A nanobody against the UPF0235 protein CA12_25250

The surface this nanobody covers is made of helices, short stretches of strand and the loops beside them, with charged side chains scattered among nonpolar ones. It belongs to the bacterial UPF0235 protein CA12_25250. All structures and outcomes here come from computed models of the complex, and none is measured.

Target sequence: MTAAPAATLTVKVVPGASRSAVVGWLGEALKVRVAAPPERGKANAAVLALLAEALGVPQQAVTLAAGPTSPRKTIRVEGLSNTEVRRRLGG

Starting nanobody: QVQLQESGGGLVQPGGSLRLSCTASESDIDFFRMGWYRQISGKERELVARILILSGIPDYSDSVKGRFTITRDNTKNTVYLQMNSLKRGDTAVYYCNARFFSGDEAEDIWGQGTQVTVSS

Here is the predicted structure of the unmutated complex.
Amino acid sequence: MTAAPAATLTVKVVPGASRSAVVGWLGEALKVRVAAPPERGKANAAVLALLAEALGVPQQAVTLAAGPTSPRKTIRVEGLSNTEVRRRLGG
Amino acid sequence: QVQLQESGGGLVQPGGSLRLSCTASESDIDFFRMGWYRQISGKERELVARILILSGIPDYSDSVKGRFTITRDNTKNTVYLQMNSLKRGDTAVYYCNARFFSGDEAEDIWGQGTQVTVSS
């Protein structure tokens, strides 16, 4: 752990798209869509990869903090504040 | 299949300007990052500029900072590279790059390249 900023965000995973994408914010939750079902381990990896790409951070900076079997997940982001995460994701 | 269409290259004198554009063929793709790389003859392709599509935050190589500006349009499928104060060392083929998810995997796609030649 460093003094560098860190953030958490709640993500609601919506299945059924042909391509993963950030849909947008609904209040404090970020809606994303992935091709895989949200309850599978592949869906978790897909969500983390999507967020790392959208935020422009290394993959290892984005980790799953809660909700491994839930469509509602809590994501931890190292290196960015909550405000910066919101801004980078169109919030 | 997604393709990138580049335009705006050409011949220009040192100190001159050019503006490159790159448009993706499909309008319903959510790109995360677009930008330009260049290949100077006899060398490997190198980053010039890229932009995060959702935020608009740019990233530039040190060799072009202050001279080049990357921007995106409102549709988020087109990016522009304004190249000012061009130098002979900027002569290269410039390739557009875009990054998106195909299913759950991030992929890069590349344009065919456009030649920029800085010569007097």

Residues are numbered sequentially along each chain, without an antibody numbering scheme. Each step makes one edit to the nanobody and is compared with the best design so far.

Does F100V, in CDR3, leave the target bound more firmly than the starting design does? No, the prediction is about the same, and the edit is not kept. Phenylalanine and valine both only graze target R19. Elsewhere, binder R33 gains a salt bridge to target E53 and binder F101 a backbone hydrogen bond to target R19, without net benefit.

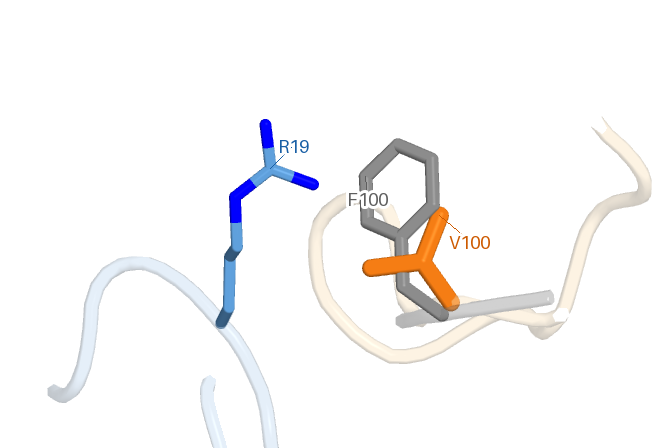
F100V beside target R19, with the old side chain gray, the new one orange and target residues blue. Only one of the repeated predictions is pictured each time, with dashes for its possible hydrogen bonds; only those that persist from model to model count as bonds in the text.

Is the L54A variant, in CDR2, a poorer binder? Yes, it is predicted to be far poorer. The leucine rests against target V22, and with alanine the model finds no reliable placement for the nanobody. A methyl group is probably too short to cover this nonpolar spot.

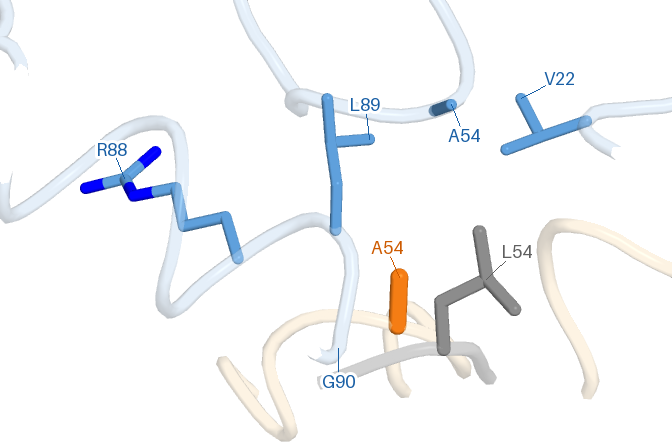
L54A with target V22, A54, R88, L89 and G90.

Is F32V, in CDR1, a gain or a loss for binding? Seemingly a large loss in the model. The ring lies against L50, E53 and A54 of a target helix, while the valine variant has no trustworthy pose. The smaller side chain presumably cannot span that surface.

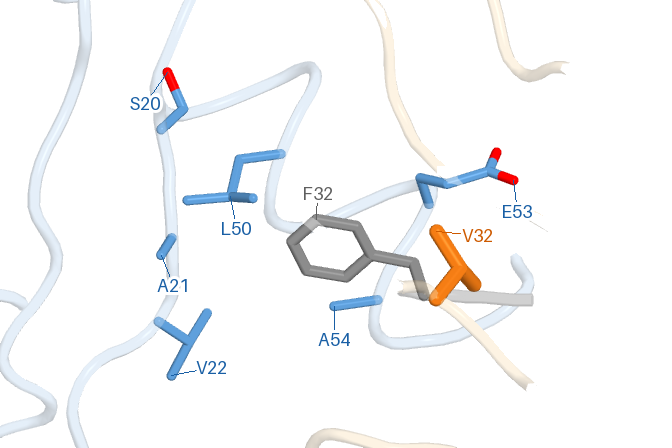
F32V with target S20, A21, V22, L50, E53 and A54.

Does P58T, in CDR2, hold the target more firmly? Yes, binding is predicted to be firmer, and this becomes the best design so far. Neither residue touches the target consistently, and neighboring binder I57 loses its contact with target R87, so the contacts do not explain the gain. Removing proline's backbone constraint may let the loop settle differently.

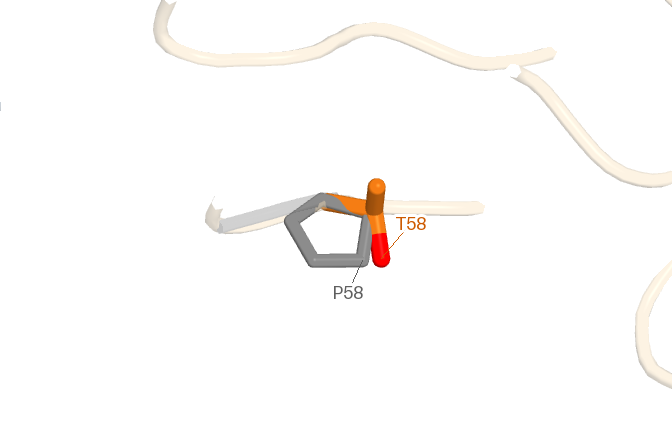
P58T, with no target residue close enough to be drawn.

Does S55I, in CDR2, make a poorer binder than this T58 design? Yes, a much poorer one by prediction. Serine sits against target R88, and isoleucine leaves the pose uncertain. A bulky, branched side chain may crowd the site or distort the loop.

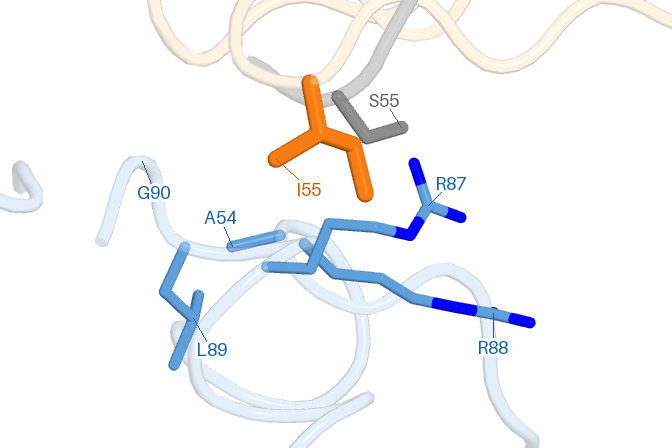
S55I laid onto the earlier design's pose, near target A54, R87, R88, L89 and G90.

Would F101M, in CDR3, count as a gain or a loss? The model indicates a large loss. Phenylalanine covers target S20, A49, L50 and E53, whereas methionine keeps only S20 and L50. Packing also disappears between binder L52 and target G56, binder I57 and target R88, and binder R99 and target E53. Binder R33 now bonds to E53 and I57 returns to target R87, but this does not compensate. The flat ring seems to seat the wider interface.

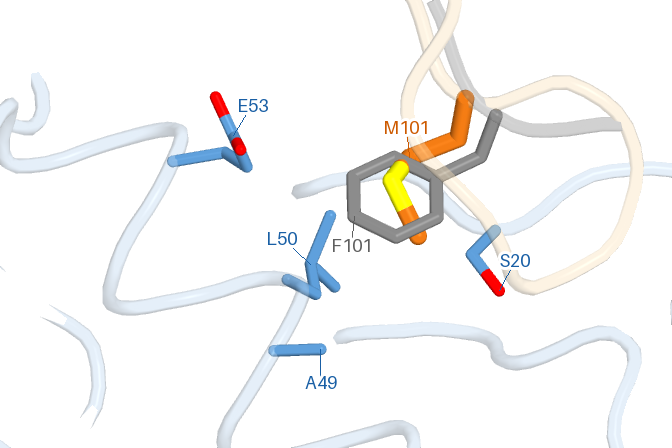
F101M with target S20, A49, L50 and E53.

Is the target held more firmly after I57E, in CDR2? No, far less firmly in the prediction. Isoleucine leans on target R88, and the glutamate variant cannot be placed with confidence. An acid might seem a natural partner, but arginine also offers a hydrocarbon stem, which may be what this position uses.

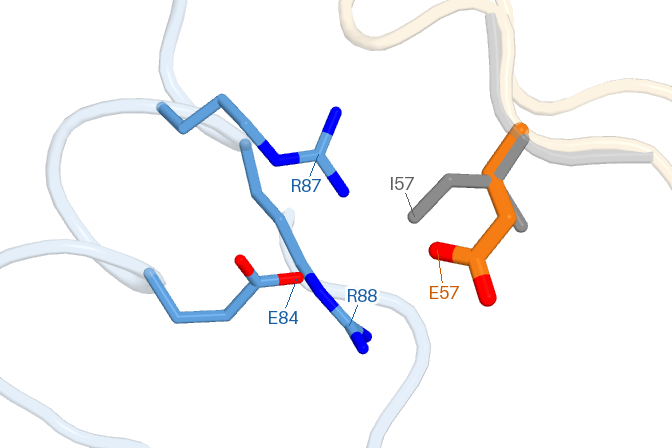
I57E laid onto the earlier design's pose, near target E84, R87 and R88.

Is the D104A variant, in CDR3, a weaker binder? Yes, it is predicted to be weaker. In the best design so far, aspartate hydrogen-bonds to target S20 and the backbone of A35 and A36, and touches A35 and A46. Alanine retains only the contact with A35. Binder G103 also loses its backbone bond to target S18 and binder L52 leaves target G56, while binder I57 regains target R87. The carboxylate appears to fasten the CDR3 tip.

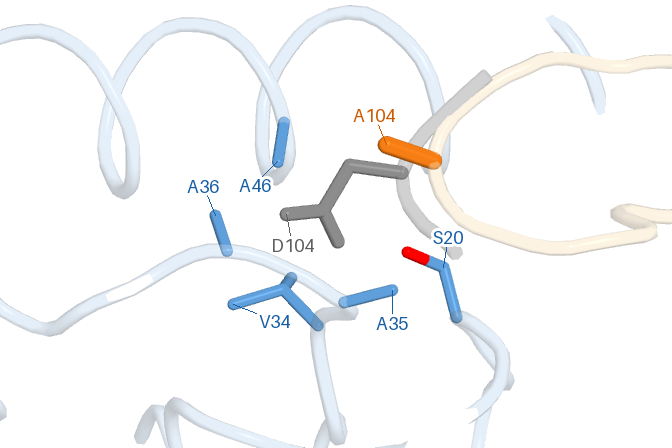
D104A with target S20, V34, A35, A36 and A46.

With T58 in place, is L54A a gain or a loss? It is modelled as a large loss. Leucine's contact with target V22 again gives way to an uncertain pose, so the nearby threonine does not appear to relieve the need for bulk.

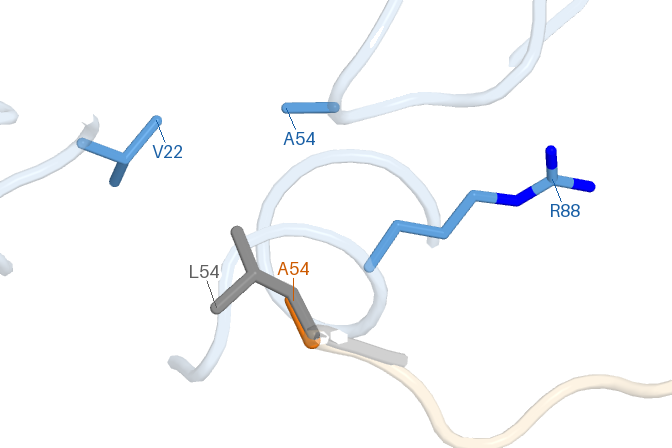
L54A laid onto the earlier design's pose, near target V22, A54 and R88.

Does F100E tighten the hold on the target? No, the predicted hold is far weaker. In this design the phenylalanine lies against target R19, and glutamate yields no dependable pose despite its complementary charge. Since valine was tolerated, the trouble is more likely the added charge than the missing ring.

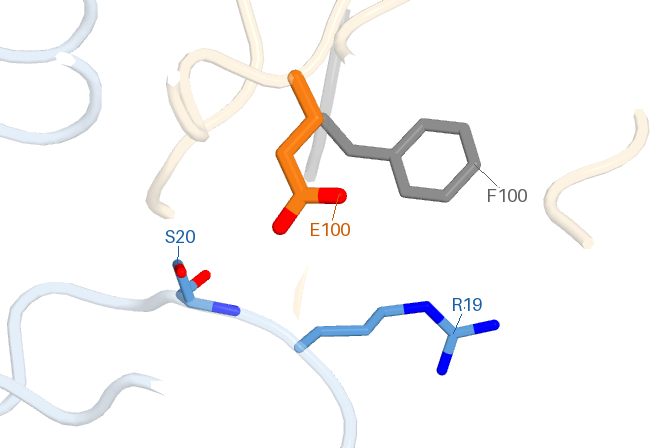
F100E laid onto the earlier design's pose, near target R19 and S20.

Is R99H, in CDR3, a poorer binder than the best design so far? Yes, far poorer in the model. Arginine lies along target E53 and forms a salt bridge with it, while the histidine variant has no convincing placement. Being shorter and mostly uncharged, histidine probably cannot replace that pairing.

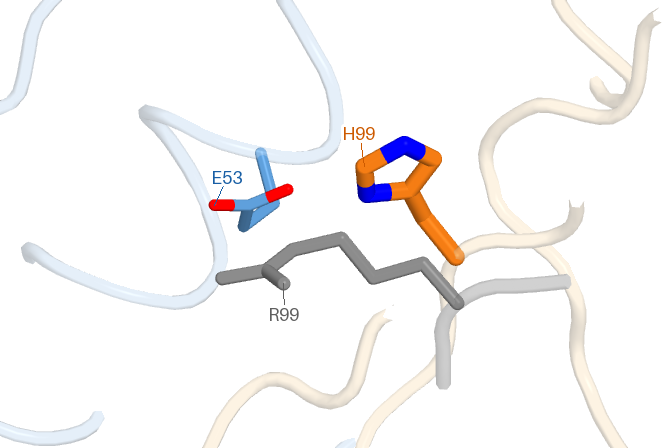
R99H with target E53.

Does D104S bring a gain or a loss? Seemingly a loss in predicted binding. Like alanine, serine touches only target A35, giving up aspartate's hydrogen bonds and its contact with A46, with the same shifts at binder G103, L52 and I57. Polarity alone seems insufficient without the reach and acceptor oxygens of a carboxylate.

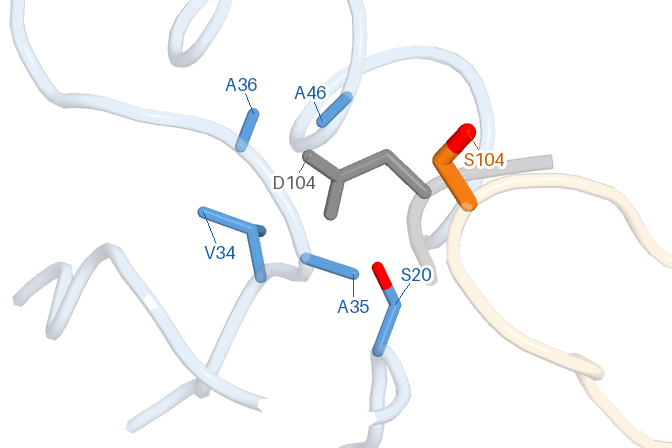
D104S with target S20, V34, A35, A36 and A46.

Does A106S, in CDR3, grip the target more firmly? No, less firmly by prediction. Alanine sits against target E53, which serine only brushes. The hydroxyl gains no hydrogen bond to the target and may disturb a small, snug contact.

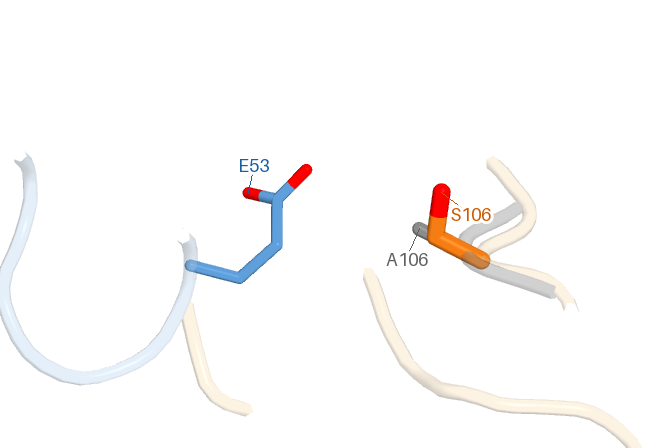
A106S with target E53.

Is the I29S variant, in CDR1, a poorer binder? Yes, it is expected to be much poorer. Isoleucine rests on target R19, while serine makes no lasting contact. Binder D30 also leaves target A21, binder F100 leaves target R19, and binder G103 loses its backbone bond to target S18. The isoleucine may brace this whole edge of the interface.

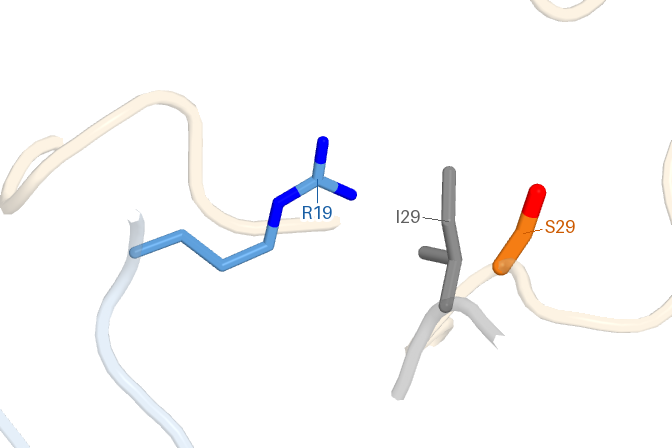
I29S with target R19.

On the T58 design, is F100V a gain or a loss? Seemingly a gain in predicted binding, and the design carrying both T58 and V100 becomes the best so far. Valine only skims target R19, where phenylalanine sat closely, but binder F101 gains a backbone hydrogen bond to R19. The smaller side chain may let the backbones approach. That bond also appeared when this edit made no difference to the starting design, so it cannot be the whole explanation.

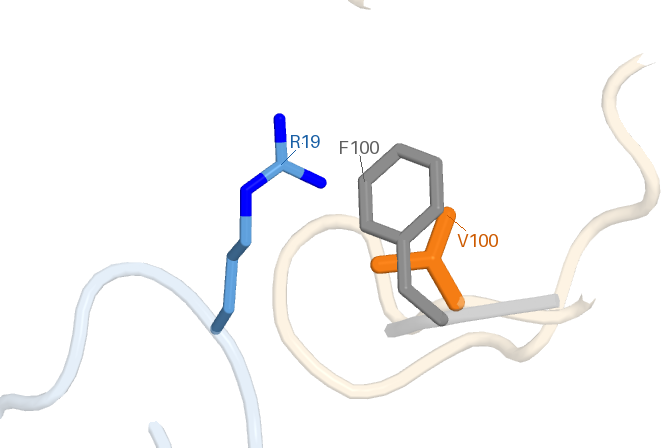
F100V with target R19.

Does L52M, in CDR2, bind the target more firmly than this design? No, the model has it binding far less firmly. Leucine fits against target G56, whereas methionine makes only glancing contact with target E53, A54 and G56. Both side chains are nonpolar, which suggests that leucine's branched shape matters.

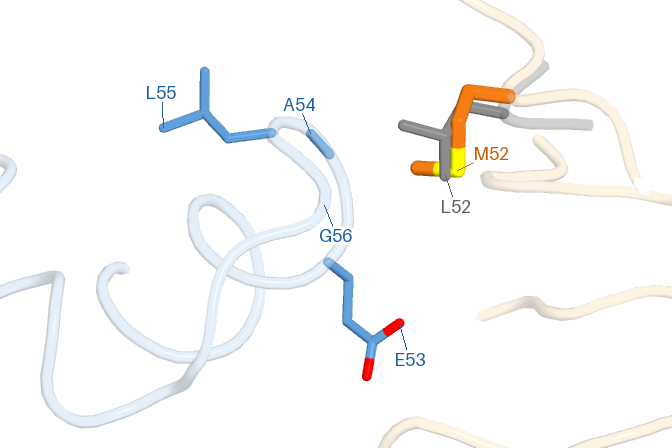
L52M with target E53, A54, L55 and G56.

With both T58 and V100 present, is the L54A variant a poorer binder? Yes, far poorer by prediction. Leucine now reaches target L89 as well as V22, and alanine once more leaves no reliable pose. The same result in every background points to a real role for this nonpolar contact in the model.

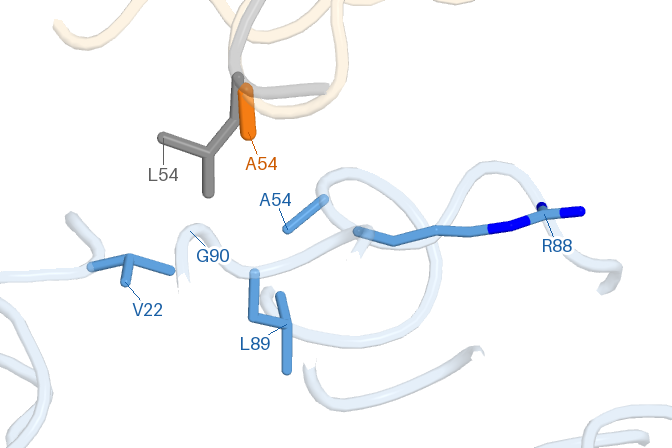
L54A laid onto the earlier design's pose, near target V22, A54, R88, L89 and G90.

Is F101M a gain or a loss next to V100? The prediction is a large loss. Methionine keeps target S20 and L50 but loses A49, E53 and the backbone bond to R19. Binder L52, I57 and R99 again lose their packing against target G56, R88 and E53 respectively, reinforcing the inference that the ring positions other parts of the nanobody.

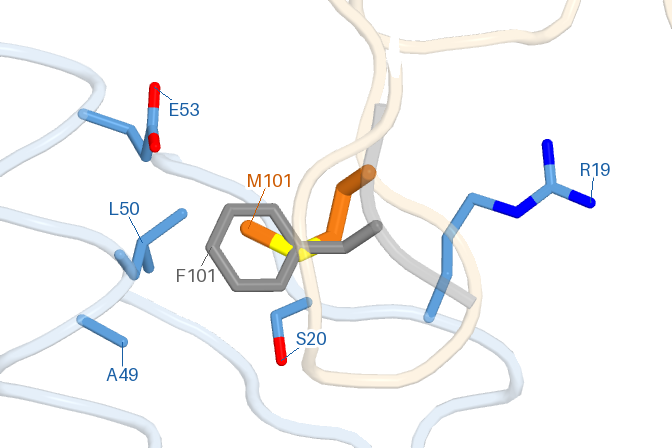
F101M with target R19, S20, A49, L50 and E53.

The best design overall carries P58T and F100V. It is predicted to bind far better than the start, although its modelled interface is only moderately certain.

Final nanobody: QVQLQESGGGLVQPGGSLRLSCTASESDIDFFRMGWYRQISGKERELVARILILSGITDYSDSVKGRFTITRDNTKNTVYLQMNSLKRGDTAVYYCNARVFSGDEAEDIWGQGTQVTVSS

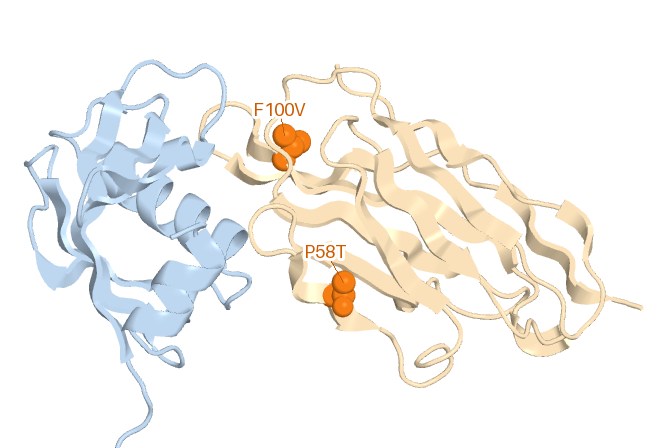
The final complex, with the target pale blue, the binder pale orange and the side chains that differ from the start as orange spheres.

The predictions favor a binder that lays aromatic rings, F32 and F101, on the target helix around L50 and E53. Nonpolar side chains carry the surrounding surface: binder L54 on target V22 and L89, binder L52 on target G56, and binder I29 and I57 on target R19 and R88. The favored polar anchors are binder R99, paired with target E53, and binder D104, bonded to target S20 and the A35–A36 backbone. Binder positions 55 and 106 do better with serine and alanine than with the larger replacements tried, and threonine at 58 is preferred together with valine at 100. The models argue against shrinking the nonpolar anchors, substituting methionine at 52 or 101, removing the charges at 99 or 104, and placing glutamate at 57 or 100 simply because a target arginine is near.